Binder variants against a Cucumis melo phloem protein

The target is Protein PHLOEM PROTEIN 2-LIKE A9-like, from Cucumis melo.

Target sequence: MFTKFILITLHRKDPKSAVQLLQVSWLEVTCSTDKVEAGKTYKVGFNVSLQPDAFGWDDVEVFIMAKVGKKGNYFFKKTNLGKRSTSTKKFSVPDEGNLEIEIVAPQSSPGDCGLYFGLYEVWSGKWKGGLQIHDAFVEKVQTPI

Starting binder sequence: MGIEMEILVRIRLKNGNMFIVEVFDGEVSVFLDEDPTIEIPMSDLTEDERKDVYRLLRRLPQN

Structure prediction before any mutation:
Amino acid sequence: MFTKFILITLHRKDPKSAVQLLQVSWLEVTCSTDKVEAGKTYKVGFNVSLQPDAFGWDDVEVFIMAKVGKKGNYFFKKTNLGKRSTSTKKFSVPDEGNLEIEIVAPQSSPGDCGLYFGLYEVWSGKWKGGLQIHDAFVEKVQTPI
Amino acid sequence: MGIEMEILVRIRLKNGNMFIVEVFDGEVSVFLDEDPTIEIPMSDLTEDERKDVYRLLRRLPQN
Repeated sequence: MFTKFILITLHRKDPKSAVQLLQVSWLEVTCSTDKVEAGKTYKVGFNVSLQPDAFGWDDVEVFIMAKVGKKGNYFFKKTNLGKRSTSTKKFSVPDEGNLEIEIVAPQSSPGDCGLYFGLYEVWSGKWKGGLQIHDAFVEKVQTPI
Repeated sequence: MGIEMEILVRIRLKNGNMFIVEVFDGEVSVFLDEDPTIEIPMSDLTEDERKDVYRLLRRLPQN
């Protein structure tokens, strides 16, 4: 798994460029941050868009997954991007309910409060494309008055 | 927000060759599809292959 091999060596600034994926059969976007507060709840996800020539998304589920700590359990939501194929405007995923996660270290690794999340389509083997990935977000959940 | 992001994809070039490609920190790295622990330096790809990689994986300007 490339992500694990590379993560231990990196000390770099976040890139700000959007990435356009023209045609892929495997998609894995992995994110991490330690800029979260223990005991607080965060909404996580991705801002994306589809180009007019987007294809291959109709019959696949894209998973958005999150965990606290390297040994934590995953929480997830699913998104079908094909239902958005008629618009080029940016939108957030997951789009059927938020993926919210409370920052609580796993019992097996106390004090490990890093937030790990990603966007995945690694199961279908289908060719798909026309996806733009603009950024990832981690937003503290606010309680309405 | 200080979010670290890596993108990993499988692509197929016009010549039929398949690669695993990583986008991290604005840089593109290419790996063998059959053994993704083996990196292929961009200088070892042909010019046409490099053009295909960047065609399939484009970085877009910020708005």

Every structure and binding effect described here is predicted by computation rather than measured.

1. Would the V9A variant bind more weakly or more strongly than the starting binder, the first working design? Result: More weakly, by prediction. V9, in the binder's first strand, rests against target L21, V24 and L27, whereas alanine reaches only V24. Binder L57 also loses target L21. The smaller side chain probably underfills this hydrophobic patch.

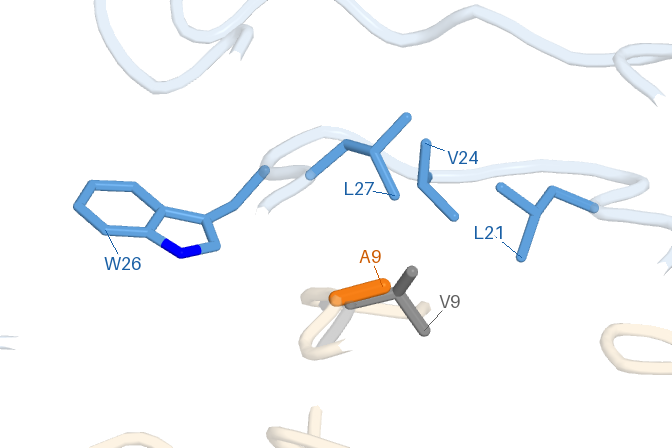
V9A is shown with the old side chain gray, the new one orange, and target L21, V24, W26 and L27 blue. Dashes in these pictures mark polar contacts in a single prediction; the text follows the consensus of the predictions, so the two can differ.

2. How does L57S rate as a replacement? Result: Very harmful to predicted binding. L57, in the binder's fourth strand, lies against target L21. With serine, no reliable bound arrangement emerges, suggesting that a small polar group cannot supply the nonpolar contact needed here.

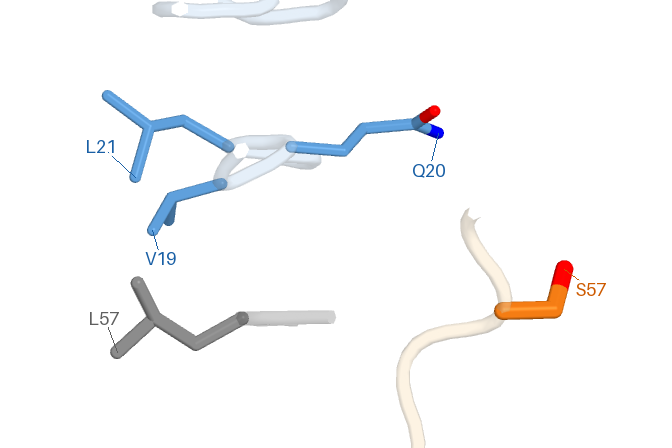
L57S is overlaid on the working design's pose beside target V19, Q20 and L21.

3. How does the I11R variant bind compared with the working design? Result: It is predicted to bind far more weakly. Binder I11, in the first strand, only grazes target Q23, V24 and W127, yet the variant cannot be placed with confidence. Such light contacts do not explain the loss, though a long, charged side chain may be hard to accommodate.

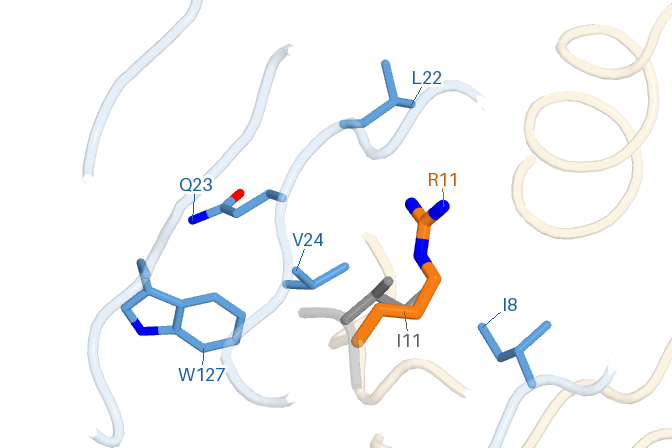
I11R is shown near target L22, Q23, V24 and W127.

4. If the working design changes only by L8F+Q62E, how does its affinity compare? Result: Predicted affinity is roughly unchanged, and the pair is not kept. Binder position 8 retains its backbone hydrogen bond to target E28 but stops packing against it. In the binder's tail, E62 keeps target S17 and loses K16, while binder R59 gains a hydrogen bond to S17. These changes may offset each other.

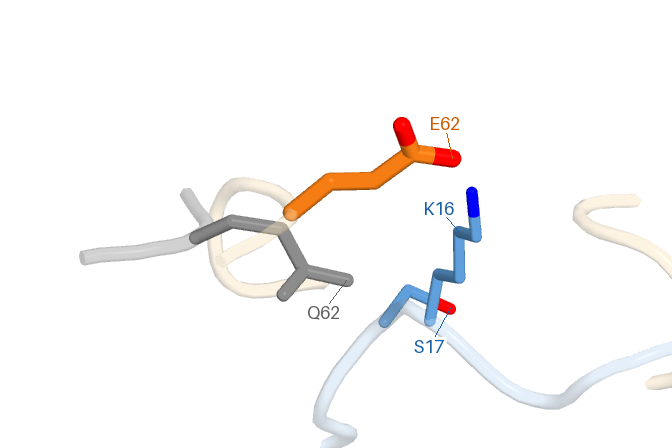
Q62E is shown beside target K16 and S17.

5. Would Q62N weaken or strengthen binding? Result: Probably neither, by prediction, so Q62 stays. The shorter amide still touches target S17 and trades packing against target K16 for a hydrogen bond to its backbone, apparently an even exchange.

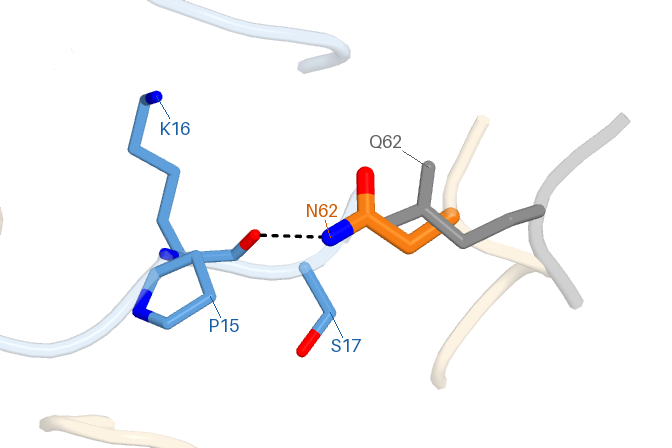
Q62N is shown beside target P15, K16 and S17.

6. How does R55K+L60F rate for binding? Result: Harmful, as modelled. Position 55, in the binder's helix, skims target L22 with either residue. In the fourth strand, F60 keeps leucine's backbone bond to target A18 and its packing with A18, Q20 and Q132. The contacts leave the decline unexplained, and neither replacement can be blamed alone.

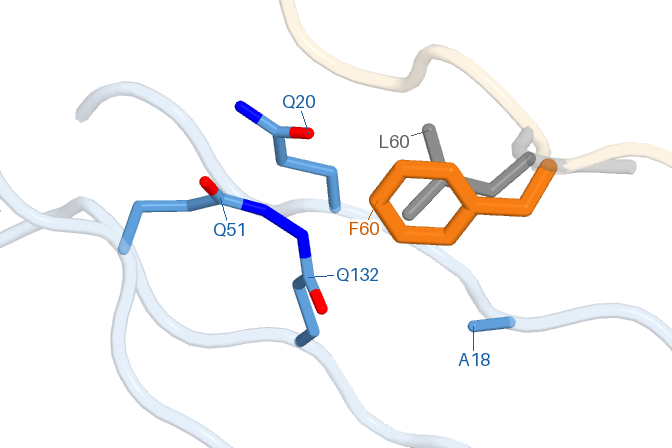
L60F is shown with target A18, Q20, Q51 and Q132.

7. How does the V9K variant bind relative to the working design? Result: Much weaker binding is expected. No dependable complex is obtained with lysine. Valine sits among target L21, V24 and L27, so burying a charge there is a likely cost.

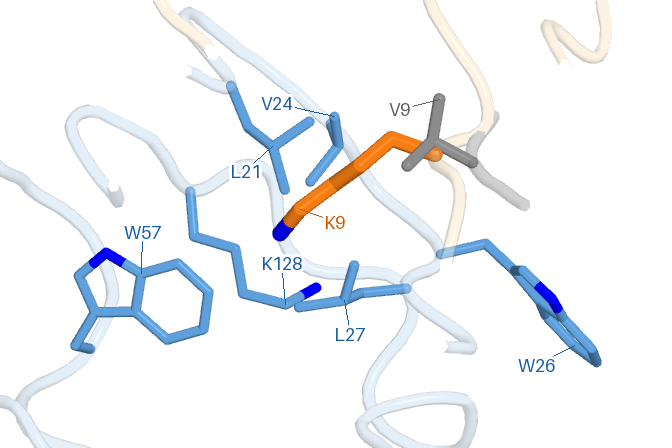
V9K is overlaid on the working design's pose near target L21, V24, W26 and L27.

8. Imagine a binder differing only by L8R: how would its affinity compare? Result: Predicted affinity is higher, and this becomes the working design. Arginine preserves the first strand's backbone bond to target E28, adds a salt bridge to that residue and lies against target W26. Binder I20 also gains contact with W26. A long, positive side chain plausibly suits this pairing of an acid and an aromatic ring.

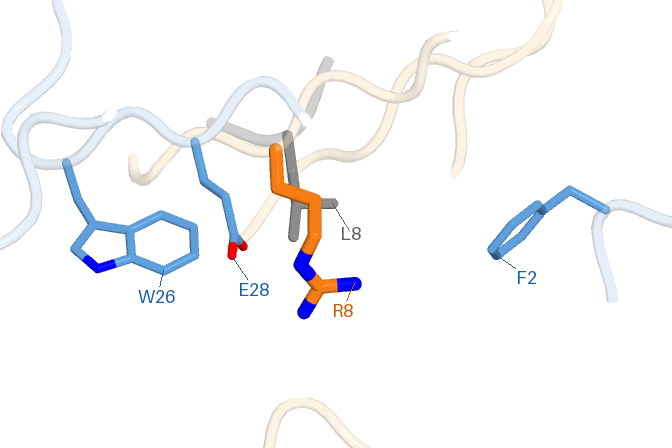
L8R is shown with target F2, W26 and E28.

9. Would the E6V variant bind more weakly or more strongly than the working design? Result: About equally, by prediction, and E6 stays. Either residue joins the binder's first strand to target T30 through the backbone, which probably makes the side chain matter little.

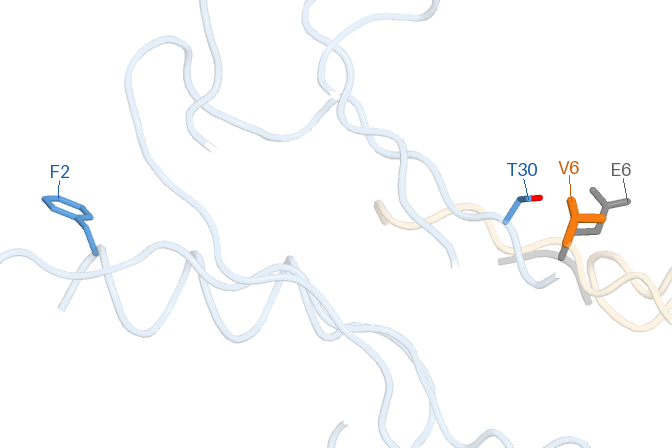
E6V is shown beside target F2 and T30.

10. How does V9A+Q62L rate as a modification? Result: Harmful to computed binding. Binder L62 replaces glancing contacts with a backbone bond to target K16 and packing against K16, S17, A18 and H134. However, binder A9 loses target L21 and L27. The binder shifts, losing its R10 hydrogen bond to target S25 and the packing of its L56 and L57 against target L22 and L21. Round 1 makes V9A the likelier cause.

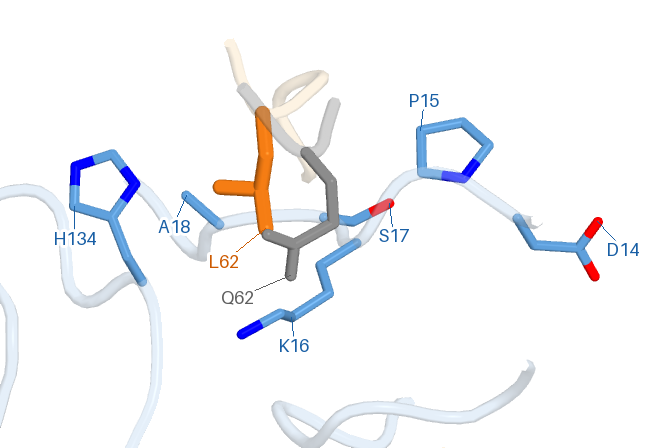
Q62L is shown with target K16, S17, A18 and H134.

11. How does the L57V+L60F variant bind compared with the working design? Result: It is predicted to bind more tightly, and both replacements carry forward. Binder V57 keeps target L21 but gives up V19. Binder F60 retains target A18, V19, Q20 and Q132 and extends to H134, while binder I7 gains target I133. A compact strand-favoring residue and a broad ring may fit well together, but their contributions are not separated.

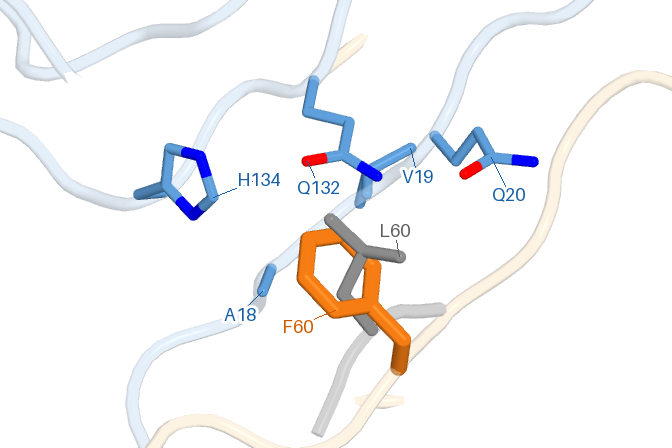
L60F is shown with target A18, V19, Q20, Q132 and H134.

12. Suppose the only difference is V57I+F60L: what happens to affinity? Result: Predicted affinity falls. Binder I57 still meets target L21, but binder L60 no longer packs against target A18, V19 or H134, and binder I20 loses target W26. Reduced coverage at position 60 is a plausible cause, although isoleucine may contribute.

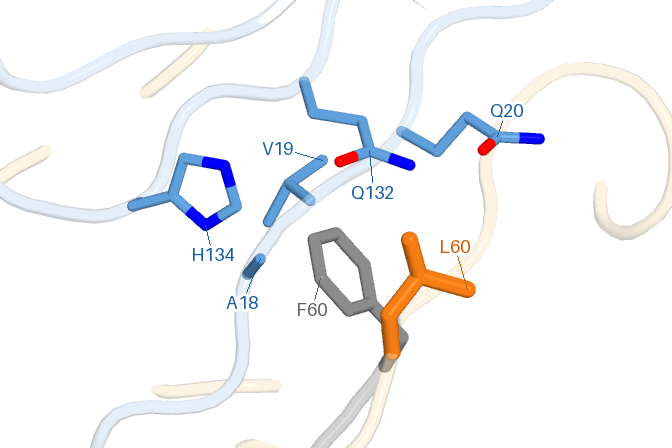
F60L is shown among target A18, V19, Q20, Q132 and H134.

13. Would E6V weaken or strengthen binding in the present working design? Result: Neither is predicted, and it is not adopted. As in round 9, the backbone bond to target T30 persists, apparently indifferent to whether the side chain is acidic or nonpolar.

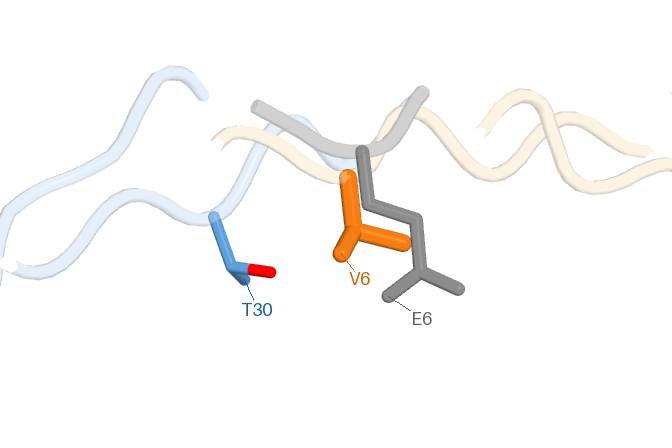
E6V is shown beside target T30.

14. How does R58I rate for binding? Result: Very harmful, as modelled. This fourth-strand position keeps its backbone bond to target Q20. Isoleucine gains packing against target L22 while binder L56 loses it. Competition for L22 or loss of the charge may matter, but the contacts do not account for so large a drop.

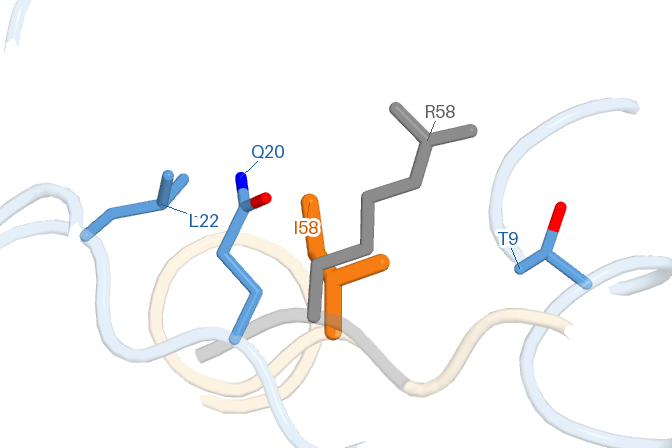
R58I is shown with target T9, Q20 and L22.

15. How does the V9M variant bind next to the working design? Result: It is expected to bind more weakly. Methionine holds target L21 and V24 but misses L27. Binder R10 and I20 lose their packing against target W26, and binder I7 loses target I133. Alongside alanine and lysine, this suggests that the site needs valine's shape as well as its hydrophobicity.

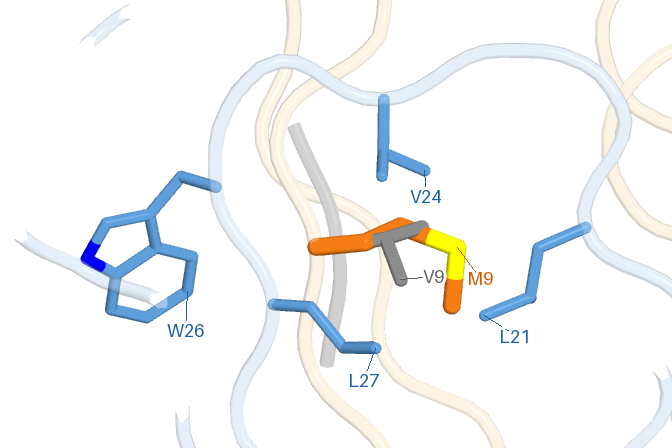
V9M is shown with target L21, V24, W26 and L27.

16. Imagine changing the working design only by R59V: how would affinity compare? Result: Predicted affinity rises, and the replacement is kept. Both residues merely brush target A18 and V19, with valine also near S17. Binder Q62 gains a backbone bond to target K16, while binder F60 loses target H134. Direct contacts explain little, but valine may steady the binder's fourth strand.

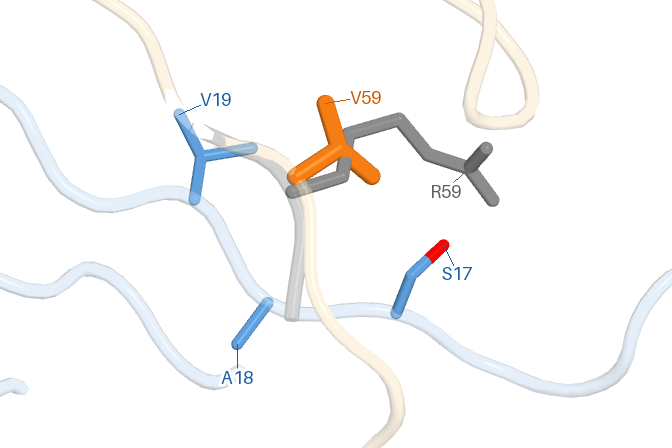
R59V is shown beside target S17, A18 and V19.

The best design overall carries L8R+L57V+R59V+L60F and is predicted to bind far better than the start, with a confidently modelled interface.

Final sequence: MGIEMEIRVRIRLKNGNMFIVEVFDGEVSVFLDEDPTIEIPMSDLTEDERKDVYRLVRVFPQN

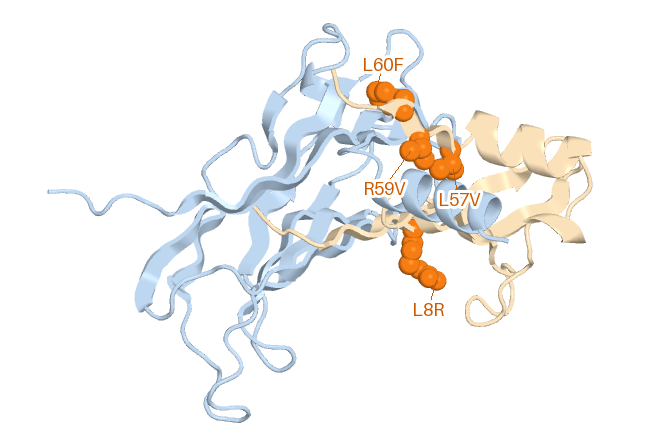
The whole final complex shows the target in pale blue, the binder in pale orange and the side chains that differ from the start as orange spheres.

The predictions favor a binder that pairs backbones with the target's strands. Binder E4, E6, R8 and R10 bond along target S32 to S25, while binder L56, R58, F60 and Q62 bond along target L22 to K16. Binder I3, M5 and I7, never varied here, add nonpolar packing.

Among the binder positions varied, the predictions favor valine at 9 against target L21, V24 and L27, and isoleucine over arginine at 11. Arginine is preferred at 8, beside target W26 and E28, although its salt bridge is absent from the final model. In the fourth strand, they favor V57 together with F60, arginine at 58 and valine at 59. Positions 6 and 62 appear more tolerant.

The replacements to avoid, by prediction, are alanine, methionine or lysine at 9, arginine at 11, serine at 57 and isoleucine at 58, along with the pairs R55K+L60F and V57I+F60L.